# Substitutions in a minibinder against a Bacteroidota AB hydrolase-1 domain-containing protein

Target sequence: MVIKEIKEKNSELDFKHLILIGHSNGGDMTVLFAQKYPDLVDKIISLDNRRMKIPRTIHPKIYSLRSMDQPADEGVLPTIEEQQKFEMTIIKLNNTIHNDMNDNGSRKQKREINNYILSFLNN

Starting binder sequence: SVRVRRVPDGDAGFIASPDYPSYVLRKKGSTPDDWYALVVSREGDRTVIRVVDLASGRTLEERVL

Predicted structure:
């Protein structure tokens, strides 16, 4: 609903090739959105979502950054075999806790995460 | 709520929110460098959406829902 109003006001933007980004609960919301609107989403970039099963799909492309301190629920993260099969990118950040994966993180942590996000946007 | 900022020379803010997904997109037919973000936040009782040009970090538009 919210997207519909913005789409009408910004018709020059490509709402059929969305990239969704979210941290924690926001990351789980990217999964739910892609399930409801699968034809609109090109990529999901999840920062440490813990509850919703990360899609095992080539499209949308799947990227996730994981914290050092909070494991995901059973079944959320793909196996290595699934990652290879669906070309998924799952990266553990060895120096970043879950609650730092936002504006509260150090300058160095934010720069590292932003660099990953930029890489994912361009691939 | 985390707001979208440009990703410039180093120290950009985040576009990832713990409450809502952020939506990154570009102009139809454009190159990869023309990224825009739709950043959703709660401000009191209202939901606010900001359209941000990621290259400049400028908010181009704000909508209250």
């Amino acid at each position: 609903m919210v997207i519909k109003e913005i789409k009408e006001k910004n018709s020059e933007l490509d709402f059929k090739h969305l990239i969704l980004i979210g941290h924690s609960n926001g990351g789980d919301m990217t999964v739910l959105f892609a399930q409801k609107y699968p034809d609109l989403v090109d990529k999901i970039i999840s920062l440490d979502n813990r509850r919703m099963k990360i899609p095992r799909t080539i499209h949308p492309k799947i990227y996730s950054l994981r914290s050092m301190d909070q494991p995901a629920d059973e079944g959320v993260l793909p196996t290595i075999e699934e990652q290879q099969k669906f070309e998924m990118t799952i990266i553990k950040l060895n120096n970043t806790i879950h609650n730092d994966m936002n504006d509260n993180g150090s300058r160095k942590q934010k720069r590292e995460i932003n660099n990953y996000i930029l890489s994912f946007l361009n691939n | 709520s985390v707001r979208v900022r440009r990703v410039p020379d180093g120290d950009a803010g985040f576009i990832a929110s713990p409450d809502y997904p952020s939506y990154v997109l570009r102009k139809k037919g454009s190159t990869p460098d023309d990224w825009y973000a739709l950043v959703v936040s709660r401000e009191g009782d209202r939901t606010v959406i900001r359209v941000v040009d990621l290259a400049s970090g400028r908010t181009l538009e704000e909508r209250v829902l």

The site on this AB hydrolase-1 domain-containing protein comprises a strand (L18 to H23), flanking helices, and loops around L13 and N102. The second strand of the 65-residue binder pairs with the target strand, and the preceding binder loop reaches toward target N102. All structures and binding effects described here are computational predictions, not measurements.

## Round 1: F14K and R26I

Binder loop residue F14 rests against target N102, and R26, in the second strand, pairs its backbone with target D14. The variant is a far weaker predicted binder than the starting design, which remains the working design. No reliable pose emerges, so the loss cannot be traced to either substitution.

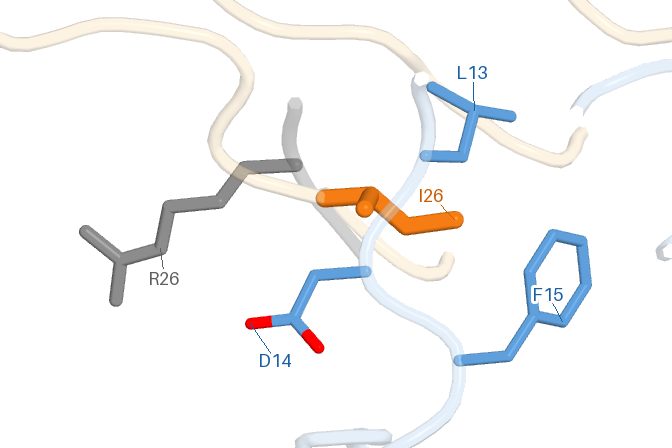
R26I, overlaid on the earlier pose, near target L13, D14 and F15, with the old side chain gray, the new orange and target residues blue. Here and below, any dashes link polar atoms that lie close in one sampled model; only those that persist from model to model count as bonds in the text.

## Round 2: F14Y and P32Q

Binder F14 contacts target N102, while loop residue P32 grazes target N122. With these substitutions, predicted binding holds steady, and neither is kept. Y14 lies against target D103 and hydrogen-bonds to it through the backbone, while Q32 has no lasting contact. The added hydroxyl appears to offer little.

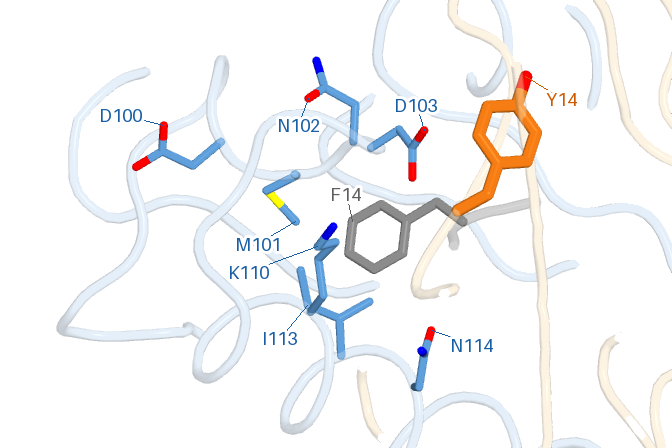
F14Y near target M101, N102, D103 and K110.

## Round 3: K27F

Binder loop residue K27 lies against target E12. Applied to the working design, K27F is computed to be binding-neutral and is dropped. F27 touches target E12 and L13, so new nonpolar contact may simply offset the loss of a positive charge near the glutamate.

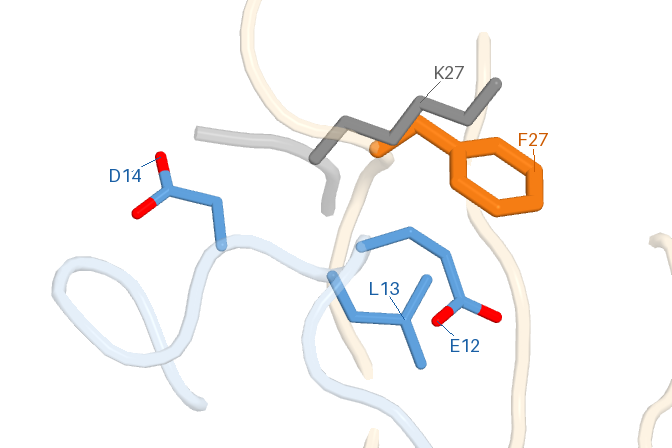
K27F beside target E12, L13 and D14.

## Round 4: L25A and V40Q

Binder L25, in the second strand, meets target L13, F15 and L18; V40, in the third, has no stable contact. This variant is a stronger predicted binder and becomes the working design. A25 retains target L13 and F15, binder Y23 picks up L18, and Q40 skims target V2. The smaller residue may let its neighbors settle closer, though neither substitution is tested alone.

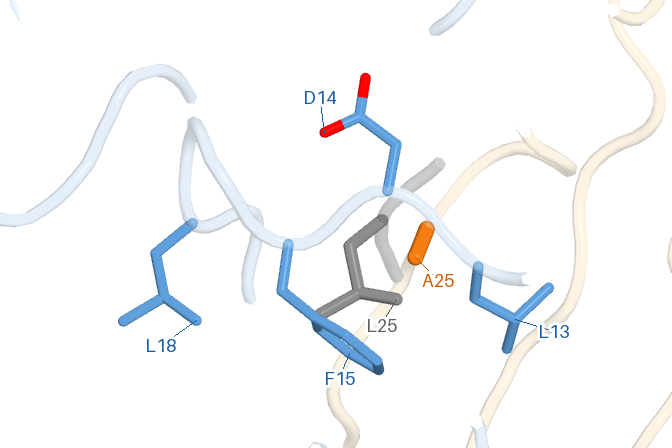
L25A among target L13, D14, F15 and L18.

## Round 5: A25H and L54V

Binder A25 touches target L13 and F15, and loop residue L54 sits against target helix residue L118. With both substitutions, modelled binding improves, and both are carried forward. H25 contacts target E12 and L13. V54 reaches target L118 and L121 and forms a backbone hydrogen bond to N114. The shorter valine may allow a closer approach to the helix, but its share of the gain is not isolated.

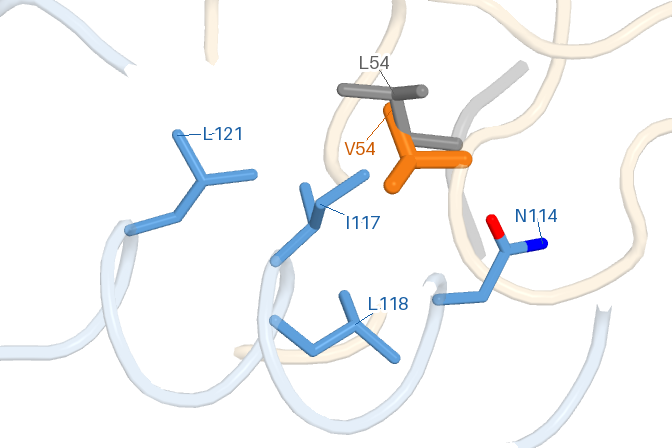
L54V against target N114, I117, L118 and L121.

## Round 6: F14L and R42A

Binder F14 now contacts target M101, N102, K110 and I113, with a backbone hydrogen bond to D103. R42, in the third strand, has no persistent partner. The pair is predicted to be binding-neutral and is not retained. L14 reproduces these contacts and A42 adds none, suggesting that position 14 does not need an aromatic ring.

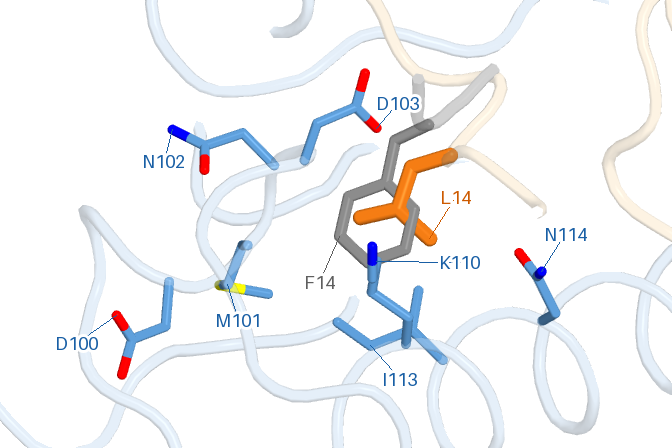
F14L among target M101, N102, D103, K110 and I113.

## Round 7: Y23L and R63L

Binder Y23, in the second strand, rests on target I6, L13 and L20. R63, in the fifth, hydrogen-bonds to target N10 and forms a salt bridge with E12. The variant is a weaker predicted binder and is discarded. L23 touches only target L18 and L20, and L63 disengages. Leucine has neither tyrosine's reach nor arginine's charge, so either loss could be responsible.

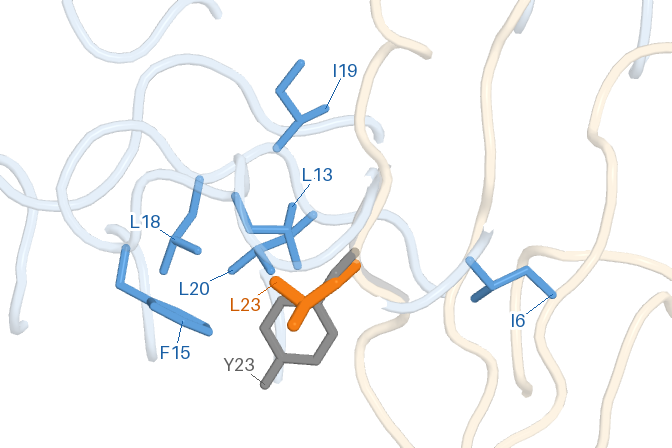
Y23L near target I6, L13, L18 and L20.

## Round 8: F14N and H25A

Binder F14 lies between the target's M101 to D103 loop and its K110 and I113, while H25 touches target E12 and L13. With these substitutions, computed binding is about unchanged, and the working design stands. N14 loses K110 and I113 but hydrogen-bonds to the backbone of target M101; A25 contacts target F15. Both positions seem tolerant, unless opposing effects cancel.

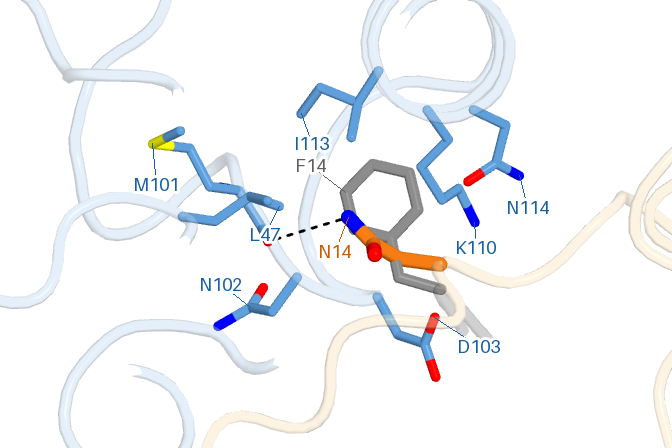
F14N near target M101, N102, D103, K110 and I113.

## Round 9: S17G and Q40L

Binder loop residue S17 shares a backbone hydrogen bond with target H23, and Q40 brushes target I6. Together, the substitutions disfavor predicted binding and are dropped. G17 and L40 keep the same contacts, which leaves the loss unexplained. Glycine may loosen the loop, making it costlier to order against the target.

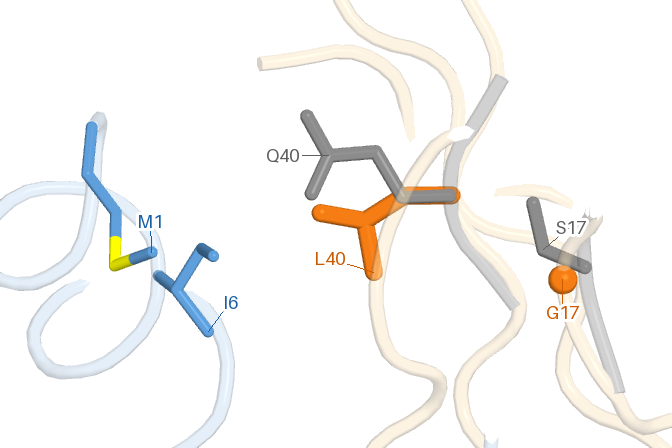
S17G and Q40L, with target M1 and I6.

## Round 10: L38E and T47S

Binder L38, in the third strand, contacts target N10 and L13; T47, in the fourth, has no lasting contact. The variant is essentially no different from the working design in predicted binding and is not kept. E38 only skims target I6, N10 and L13, S47 stays unengaged, and binder R63 loses its salt bridge. Neither the leucine nor that bridge appears indispensable.

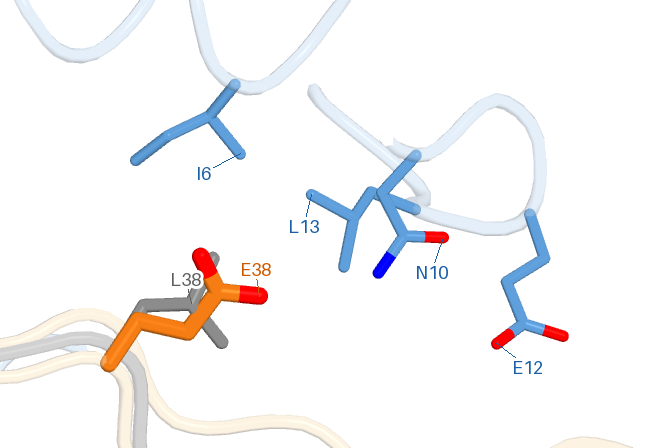
L38E near target I6, N10, E12 and L13.

## Round 11: P21N and T47Y

Binder P21, just before the second strand, rests on target M29, while T47 has no regular target partner. With these substitutions, predicted binding weakens sharply, and both are discarded. The complex cannot be modelled with confidence. Losing proline's rigidity or crowding the binder's fold with tyrosine could each be the cause.

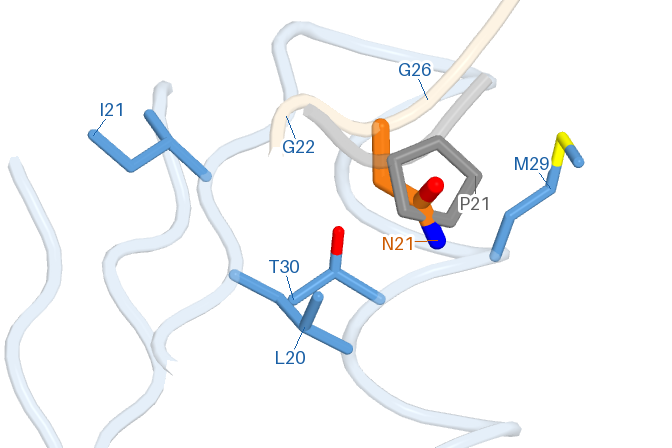
P21N near target G22, G26, M29 and T30.

## Round 12: L38K

Binder L38 lies against target N10 and L13. Applied to the working design, L38K disfavors modelled binding and is dropped. K38 makes no stable contact, and binder Y23 loses target L13 and L20. Since glutamate was tolerated here, charge alone is an unlikely explanation. The positive sign, or lysine's length, may unsettle neighboring side chains.

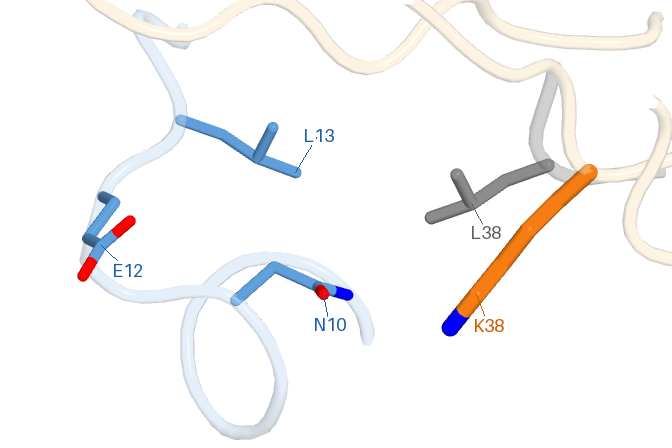
L38K near target N10, E12 and L13.

## Round 13: D11E and P32N

Binder loop residue D11 has no persistent contact, and P32 grazes target N122. The variant matches the working design in predicted binding and is not adopted. E11 remains unengaged and N32 just reaches N122, consistent with both positions being peripheral.

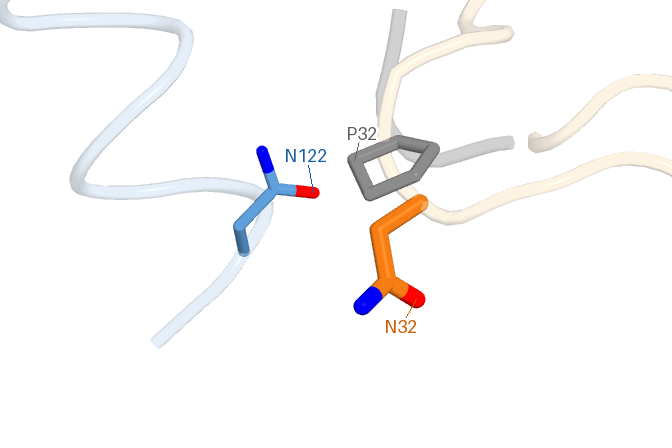
P32N beside target N122.

## Round 14: I15P

Binder loop residue I15 contacts target I117. With I15P, predicted binding improves, and the variant becomes the working design. P15 sits against target N114. Binder P18 gains a backbone hydrogen bond with target N25 and P21 reaches target M1, although F14 loses its hydrogen bond to D103. Proline restricts the backbone and may hold this loop in a shape that suits the site.

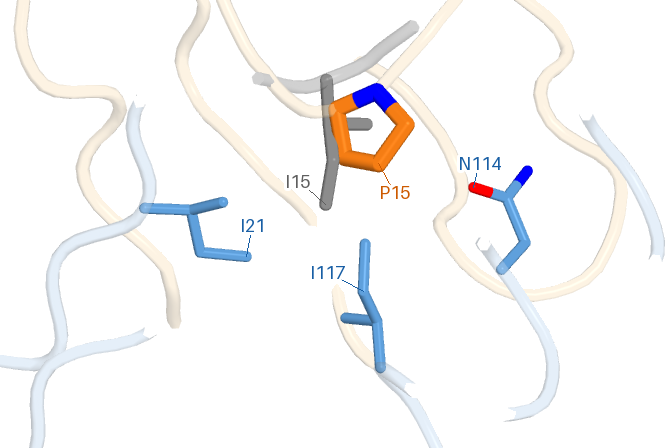
I15P near target I21, N114 and I117.

## Round 15: Y20A and K27P

Binder loop residue Y20 lightly touches target I21, G22 and G26, while K27 now has no stable contact. The pair strongly disfavors predicted binding and is discarded. No dependable pose results, and such sparse contacts do not explain the loss. Y20 may support the binder's loop, or proline may distort the backbone just beyond the pairing strand.

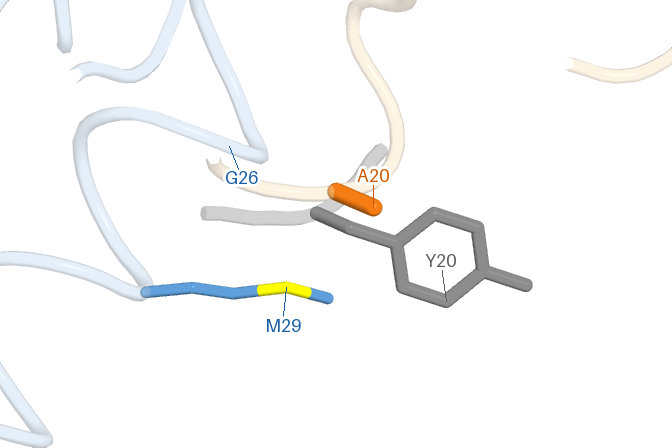
Y20A near target G26 and M29.

## Round 16: Y36R and G57L

Binder Y36, in the third strand, now has no lasting contact, and loop residue G57 brushes target N114. The variant is a far weaker predicted binder and is not kept. R36 touches target L13 and L57 still skims N114, but the pose shifts and binder F14 leaves target L47 and M101. Either substitution may disturb the binder's own structure.

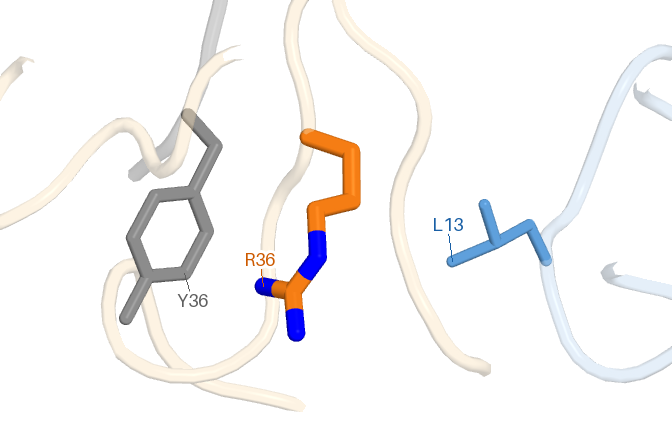
Y36R beside target L13.

## The final design

The best design overall is that of round 14, carrying I15P, L25H, V40Q and L54V. Its modelled interface is confident, and its predicted binding is far stronger than the starting design's.

Final binder sequence: SVRVRRVPDGDAGFPASPDYPSYVHRKKGSTPDDWYALVQSREGDRTVIRVVDVASGRTLEERVL

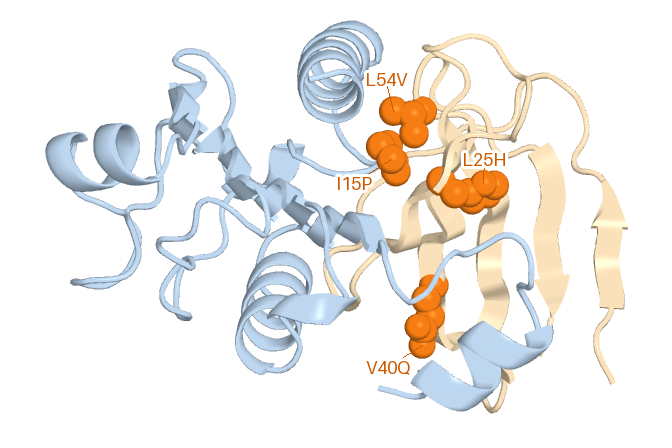
The final complex, with the target pale blue, the binder pale orange and side chains that differ from the start as orange spheres.

## What the target wants from a binder

The predictions favor a backbone that pairs with the target's strand: binder S17, S22 and V24 hydrogen-bond to target H23, I21 and I19. Nonpolar side chains surround this pairing. Binder Y23 spans target I6, L13, L18 and L20, while V24, W35 and a compact V54 gather around target L121. At the edge, binder R63 complements target N10 and E12, though its salt bridge seems dispensable.

A conformationally restricted binder loop also appears favored, with proline at 15 the only gain isolated to one substitution. Binder position 14 accepts phenylalanine, tyrosine, leucine or asparagine, and position 25 histidine or alanine.

The predictions argue against lysine at binder position 38. They also disfavor Y23L with R63L and S17G with Q40L, and more strongly F14K with R26I, P21N with T47Y, Y20A with K27P, and Y36R with G57L, although no member of these pairs can be blamed alone. Most of these pairs add or remove a glycine or proline, which suggests that preserving the binder's shape matters even where target contact is slight.